Client: The target is the bacterial protein MbtH: MSNRYIVAVNDEEQHALWPEGTPLPAGWREEGFSGTEEECTAHVDSVWPDIRPLSLRTSLAARGGAR

The starting design is a 94-residue minibinder: PSREEMLRIVDERMREGERFYRFVLNNLDLSGEERRTVRLAYEVFSGNAELVRNLIARGEVKSDAKFLRLLRFMLKGYEGMVAYFMELIKRKLQ

Predicted starting complex, target first:
Amino acid sequence: MSNRYIVAVNDEEQHALWPEGTPLPAGWREEGFSGTEEECTAHVDSVWPDIRPLSLRTSLAARGGAR
Amino acid sequence: PSREEMLRIVDERMREGERFYRFVLNNLDLSGEERRTVRLAYEVFSGNAELVRNLIARGEVKSDAKFLRLLRFMLKGYEGMVAYFMELIKRKLQ
């Protein structure tokens, strides 16, 4: 049965599970990991510790450059 | 919680996320790049939430522990989305 997923990553380095075989929308690409939902969620927990979009992280770093 | 209660919890959070997404799109003057990032942040939450909803609807979530793990997973996207949306609101208001 097709309860398999891929891990997808977007241009903001955020991660989601995507059903295997479903086309990814613009701005998303395959991260490379696939498996059951349990395997994929565990993988995401290990590789995506900062849930904020990349644009926010870089914006705050630029503003918070004060000592 | 029962299957019906789990669906209610997920559906309510999905409605909250969509409402916030629509609010940001309709009420803030966003650049093209900001609009793109808003869409991507919403897609993380909504996509992962729909996956969780479908697992529950199929009867594949049979323990409280599995429900809480999946709920935590989908809420990562929600938190990321809210963090960005709140920053945009701060920047666009005085």
């Amino acid at each position: 049965m097709s309860n398999r997923y891929i891990v997808a990553v977007n241009d903001e380095e955020q991660h989601a599970l995507w059903p295997e075989g479903t086309p990814l929308p613009a701005g998303w690409r395959e991260e490379g990991f696939s498996g059951t939902e349990e395997e994929c969620t565990a993988h995401v927990d290990s590789v995506w510790p900062d849930i904020r979009p990349l644009s926010l992280r870089t914006s705050l770093a630029a503003r918070g450059g004060a000592r | 919680p029962s299957r019906e209660e789990m669906l209610r919890i997920v559906d309510e959070r999905m409605r909250e996320g969509e409402r916030f997404y629509r609010f940001v799109l309709n009420n803030l003057d966003l650049s093209g790049e900001e609009r793109r990032t808003v869409r991507l942040a919403y897609e993380v939450f909504s996509g992962n939430a729909e996956l969780v909803r479908n697992l529950i609807a199929r009867g594949e979530v049979k323990s409280d522990a599995k429900f809480l793990r999946l709920l935590r997973f989908m809420l990562k996207g929600y938190e990321g989305m809210v963090a960005y949306f709140m920053e945009l609101i701060k920047r666009k208001l005085q």

Where do they meet?

Consultant: Binder helix 2 lies across the target's strands and loops, near Q14, L17 and W28. Helix 3 runs from target E37 past W48 and I51 to R63. All structures and outcomes here are computed, and none has been checked by experiment. Swaps are always in the binder, and each trial is compared with the parent sequence, the best design so far.

Client: Binder V44 rests against target Q14, W28 and W48. Does V44A raise, lower or preserve binding?

Consultant: It raises predicted binding greatly and is carried forward. Alanine keeps Q14 and W28 but leaves W48, while binder L40 gains a backbone hydrogen bond to target N10 and contact with E12. The smaller side chain probably lets the helix settle closer.

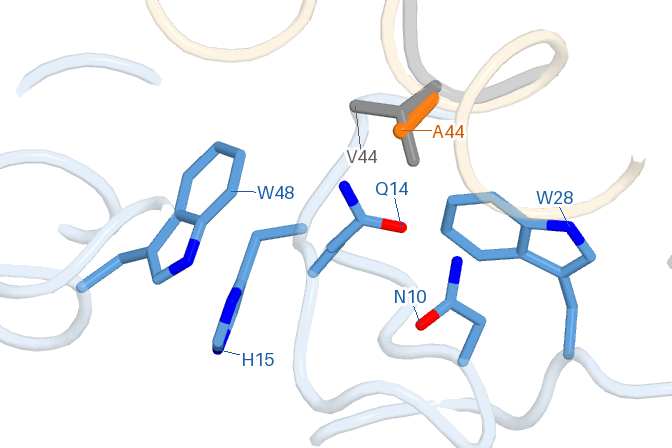
V44A beside target Q14, W28 and W48, with the old side chain gray, the new one orange and target residues blue. Dashes in these pictures mark polar contacts in a single prediction; the text follows the consensus of the predictions, so the two can differ.

Client: Binder A83 grazes target L56. Tell me plainly whether A83L helps or harms.

Consultant: It helps in the prediction and joins the parent sequence. Leucine lightly touches target I51, R52 and L56, perhaps filling spare room, though such faint contacts explain little.

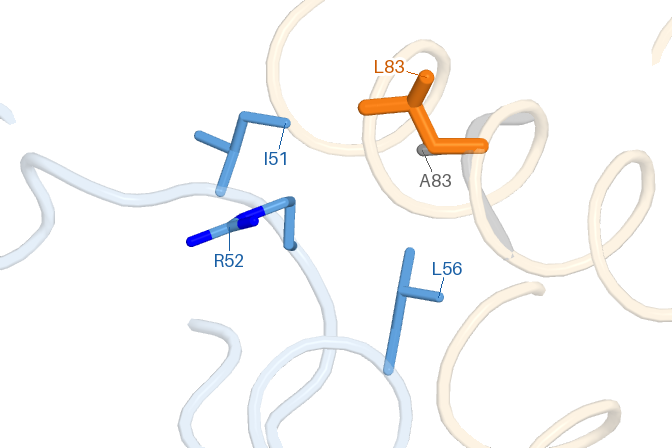
A83L with target I51, R52 and L56.

Client: Binder A41 just reaches target Q14 and P53. If the parent sequence acquires A41Q, which way would binding move?

Consultant: Downward, most likely. Glutamine contacts both and hydrogen-bonds to Q14, but binder L40 loses target E12, and binder E87 loses its salt bridge to R63. The added bulk may shift the binder's seating.

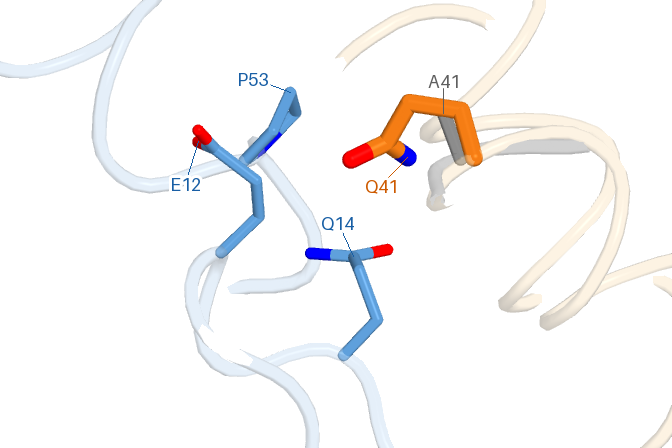
A41Q with target E12, Q14 and P53.

Client: Binder Y84 lies on target P53, while E87 touches L56 and pairs with R63. Does Y84Q+E87Y weaken the interaction?

Consultant: Yes, the predicted weakening is large. Q84 keeps P53 and hydrogen-bonds to target Q14, and Y87 meets L56 and S59. However, the salt bridge goes, as do helix 2's hydrogen bonds to target N10 and E12. Either swap could be responsible.

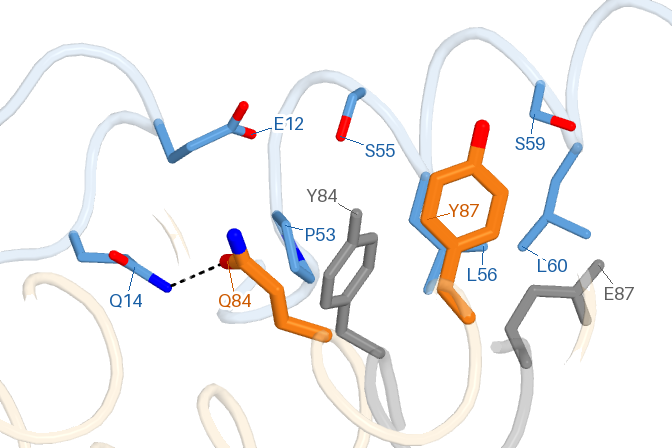
Y84Q+E87Y with target Q14, P53, L56 and S59.

Client: Binder R36 forms a salt bridge with target D11, and E79 leans on I51. Is binding raised, lowered or preserved by R36A+E79L?

Consultant: Lowered, according to the model. L79 still meets I51, but A36 has no lasting contact. Losing the charge pair is a plausible cause, though the swaps are not separated.

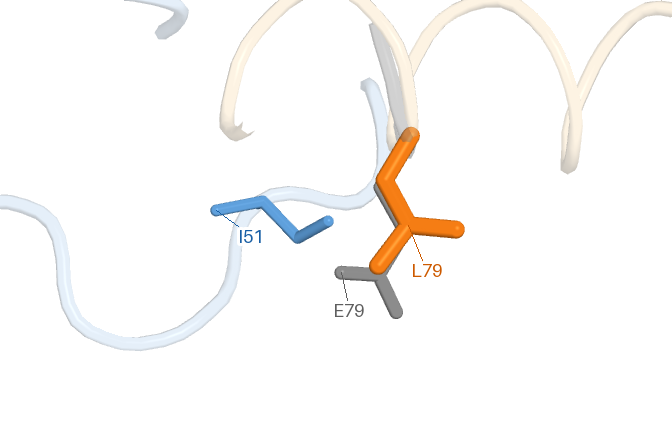
E79L with target I51.

Client: Binder F73 sits against target L17, T41 and V44. Does F73M help or harm?

Consultant: It harms predicted binding badly. Methionine keeps L17 and T41 but misses V44. Binder R69 and R91 lose hydrogen bonds to target T41 and S59, despite new salt bridges elsewhere. A flexible chain may support this patch less well than the ring.

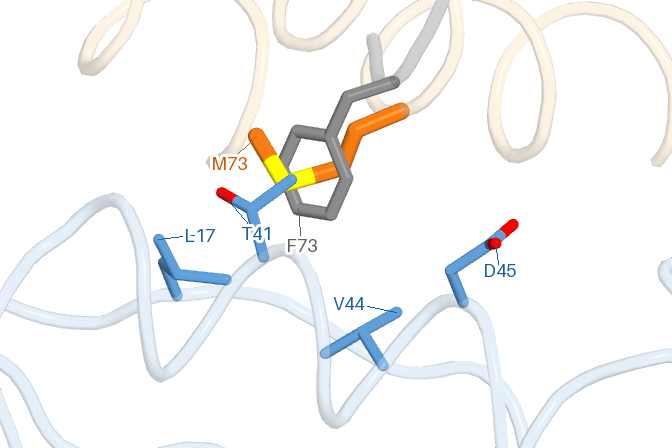
F73M with target L17, T41 and V44.

Client: Binder R91 hydrogen-bonds to target S59, near the like-charged R63. Where would R91L move binding?

Consultant: Probably nowhere, so the parent sequence stands. Leucine only brushes R63. Losing the hydrogen bond may offset the relief from repulsion, or neither matters much.

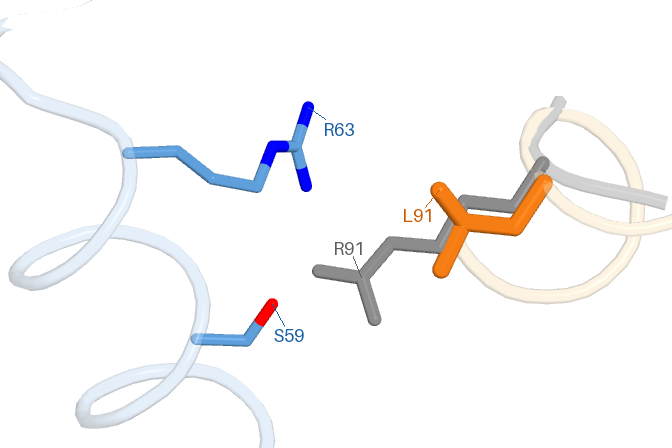
R91L with target S59 and R63.

Client: Back to binder E87, on target L56 and paired with R63. Does E87L alone weaken the interaction?

Consultant: Yes, sharply, in the prediction. Leucine keeps L56 but cannot pair with R63, which suggests the negative charge is what counts here.

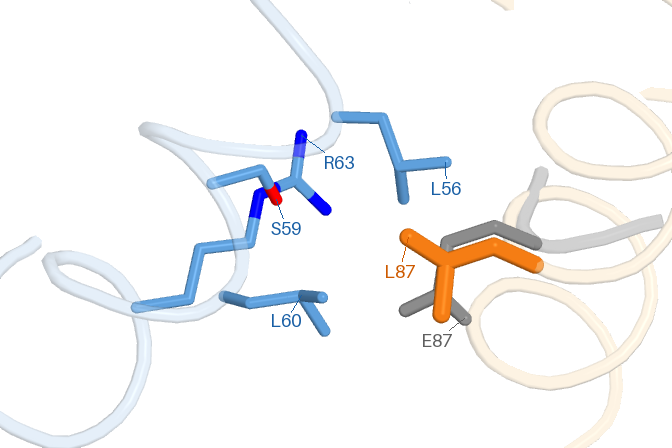
E87L with target L56 and R63.

Client: Binder L55 touches target E37. Indicate whether L55M raises, lowers or preserves binding.

Consultant: It is predicted to preserve it, and is not adopted. Methionine makes the same contact, as one might expect from a similarly sized nonpolar chain.

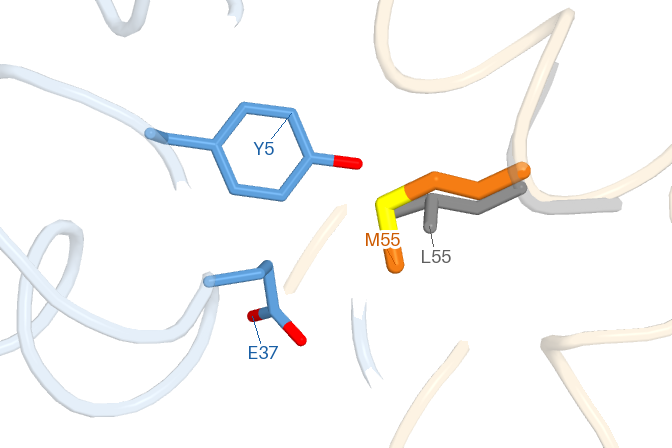
L55M with target Y5 and E37.

Client: Binder A41 skims target Q14 and P53, while R69 pairs with E37 and hydrogen-bonds to T41. Plainly, does A41Y+R69E help or harm?

Consultant: It harms modelled binding severely. Y41 contacts Q14 and P53 and hydrogen-bonds to target E12 and the L54 backbone, but binder T37 loses its own bond to E12. E69 loses its partners, bringing negative charge to an acidic patch. Crowding and repulsion could both contribute.

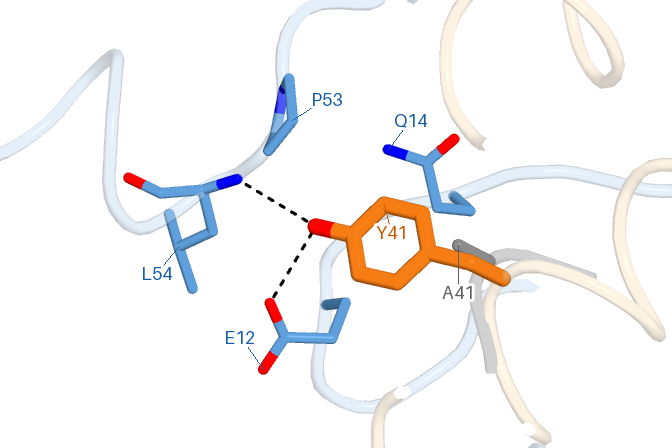
A41Y with target E12, Q14, P53 and L54.

Client: Binder E43 touches and hydrogen-bonds to target W28, and L55 meets E37. Which direction would E43I+L55V take binding?

Consultant: Downward, by the prediction. I43 lies against target P25 and W28 without the hydrogen bond, and V55 hardly reaches E37. Binder R39 and L40 also lose hydrogen bonds to target A26 and N10. E43 may help position this stretch, but its effect is not isolated.

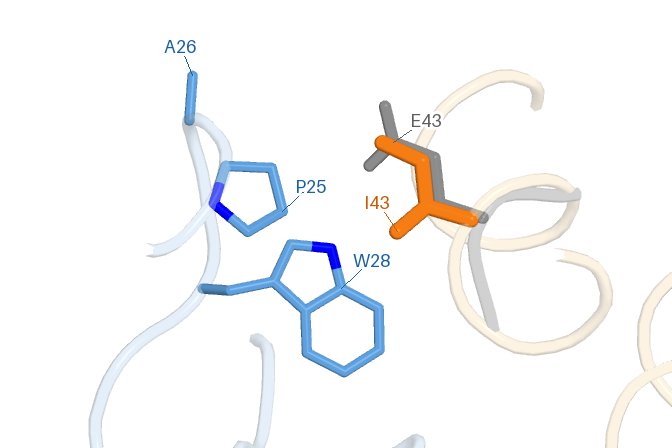
E43I with target P25, A26 and W28.

Client: Binder E79 rests on target I51. Does E79M weaken the interaction?

Consultant: Yes, it is computed to be weaker. Methionine scarcely touches I51, so a greasier side chain need not pack better. Why glutamate is preferred is unclear from the contacts.

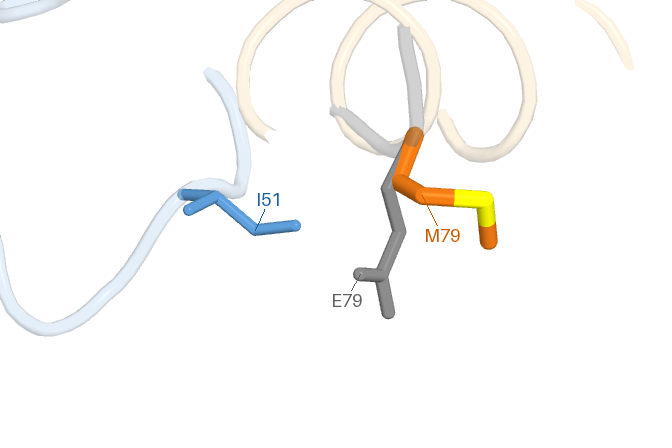
E79M with target I51.

Client: Binder G47 has no stable contact. K76 pairs with target D45, hydrogen-bonds to the W48 backbone and lies against W48 and I51. Does G47A+K76R raise, lower or preserve binding?

Consultant: It raises predicted binding, and both swaps enter the parent sequence. A47 reaches target W18, while R76 repeats lysine's contacts. Alanine also favors a helix more than glycine does, but the credit cannot be divided here.

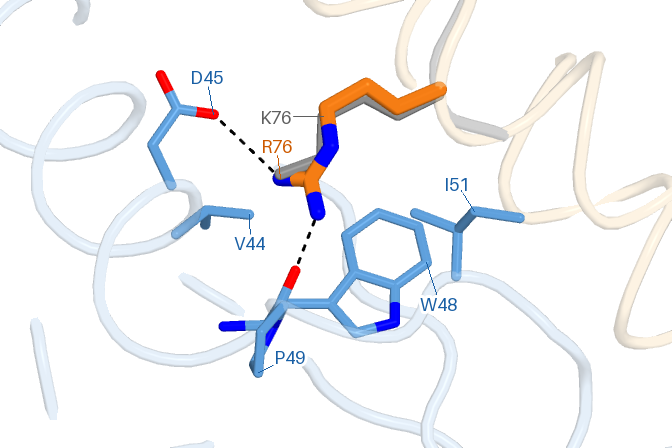
K76R with target D45, W48 and I51.

Client: Binder E79 still meets target I51, and E87 meets L56 and R63. Does E79R+E87L help or harm?

Consultant: It harms, the model says. R79 keeps I51 and L87 keeps L56, but the R63 salt bridge is gone. That fits the result for E87L alone, leaving E79R's share uncertain.

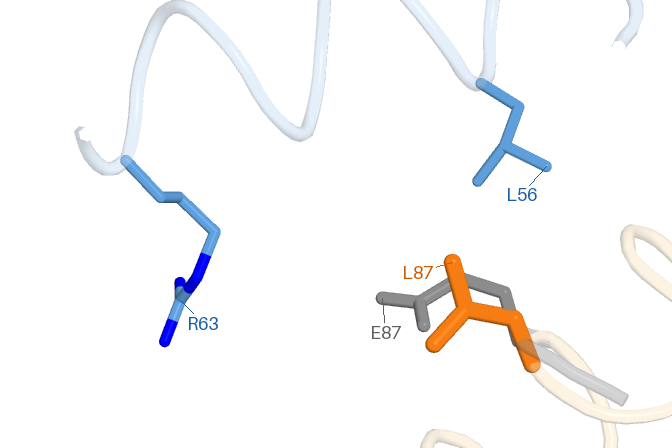
E87L with target L56 and R63.

Client: Suppose L55G removes the binder side chain touching target E37. Which way would binding go?

Consultant: It most likely stays flat, and the parent sequence is unchanged. Glycine loses the contact, while binder K66 gains a salt bridge to E37. The leucine appears dispensable.

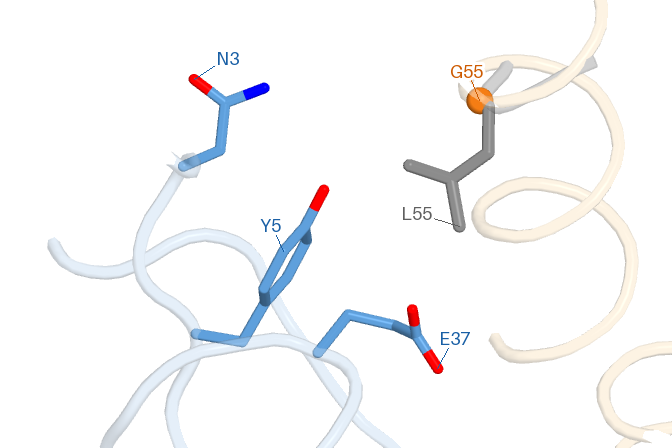
L55G with target N3, Y5 and E37.

Client: Binder R76 engages target D45, W48 and I51, and R91 lies against R63. Does R76M+R91K weaken the interaction?

Consultant: No, the predicted interaction is essentially unaffected, and neither swap is kept. M76 loses the salt bridge and hydrogen bond but still covers W48 and I51, and K91 makes no lasting contact. Packing may matter more than charge at 76.

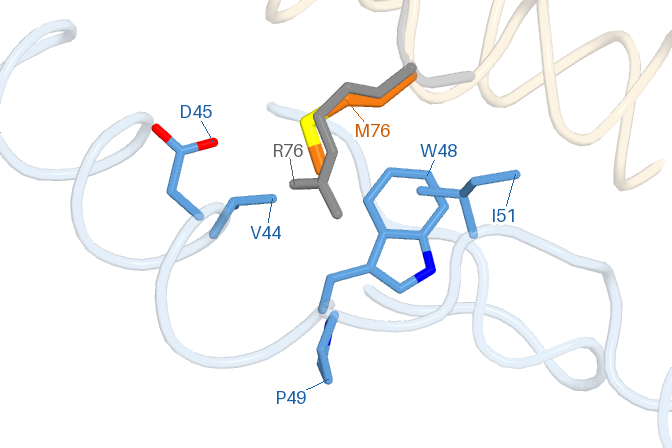
R76M with target D45, W48 and I51.

Client: Binder E50 has no regular partner, and R76 holds target D45, W48 and I51. Is binding raised, lowered or preserved with E50Q+R76K?

Consultant: Preserved, as modelled, so the parent sequence stays. Q50 remains unengaged, and lysine reproduces arginine's contacts. That hints that G47A supplied the earlier gain, although E50Q clouds the comparison.

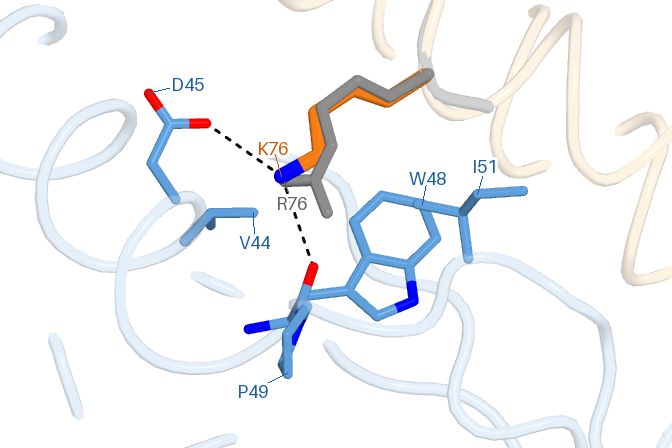
R76K with target D45, W48 and I51.

Client: R76G removes that same side chain from target D45, W48 and I51. Does it help or harm?

Consultant: It harms predicted binding. Only a faint touch on I51 remains. Since methionine is tolerated, lost packing or a less stable helix is a likelier cause than lost charge.

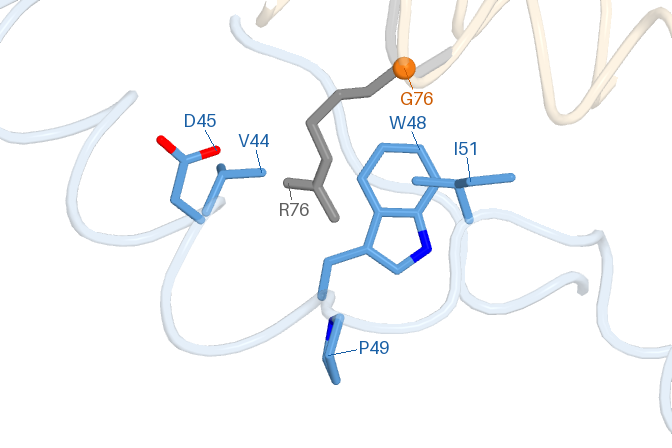
R76G with target D45, W48 and I51.

Client: Binder F73 covers target L17, T41 and V44. With F73L, where would binding move?

Consultant: Probably nowhere, and the swap is not kept. Leucine retains only L17, binder R69 loses its bond to T41, and binder K66 and R72 pair with target E37 and D45. F73M shows similar shifts on an earlier parent sequence, so the contacts do not explain their different outcomes.

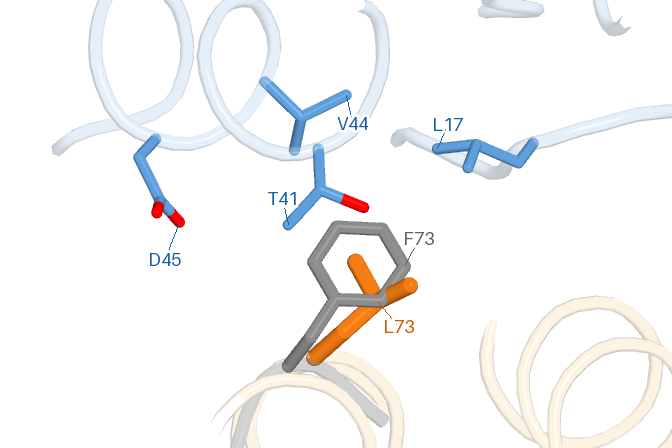
F73L with target L17, T41 and V44.

Client: Which design comes out best overall?

Consultant: The one carrying V44A+G47A+K76R+A83L, with a confidently modelled interface and far better predicted binding than the start: PSREEMLRIVDERMREGERFYRFVLNNLDLSGEERRTVRLAYEAFSANAELVRNLIARGEVKSDAKFLRLLRFMLRGYEGMVLYFMELIKRKLQ

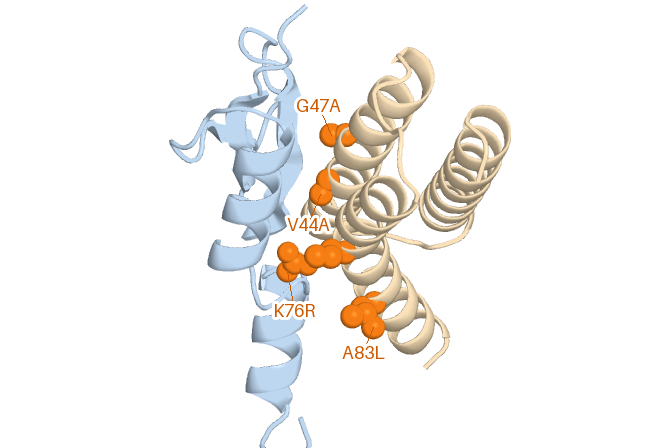
The whole final complex, with the target pale blue, the binder pale orange and side chains that differ from the start as orange spheres.

Client: What does this target want from a binder?

Consultant: On helix 2, the predictions favor small side chains: alanine at 44 against target Q14 and W28, alanine at 41, and probably alanine at 47 against W18. Binder L40, N48 and L51 also line the interface, but are never varied.

On helix 3, they favor glutamate at 87 opposite target R63, leucine at 83, glutamate at 79, and a long side chain at 76 across W48 and I51. Phenylalanine or leucine suits 73. Keeping R36, E43, R69 and Y84 looks prudent, though each is changed only alongside another swap. Positions 55 and 91 appear tolerant.

The predictions argue against bulk at 41, methionine at 73 or 79, glycine at 76, and giving up the negative charge at 87.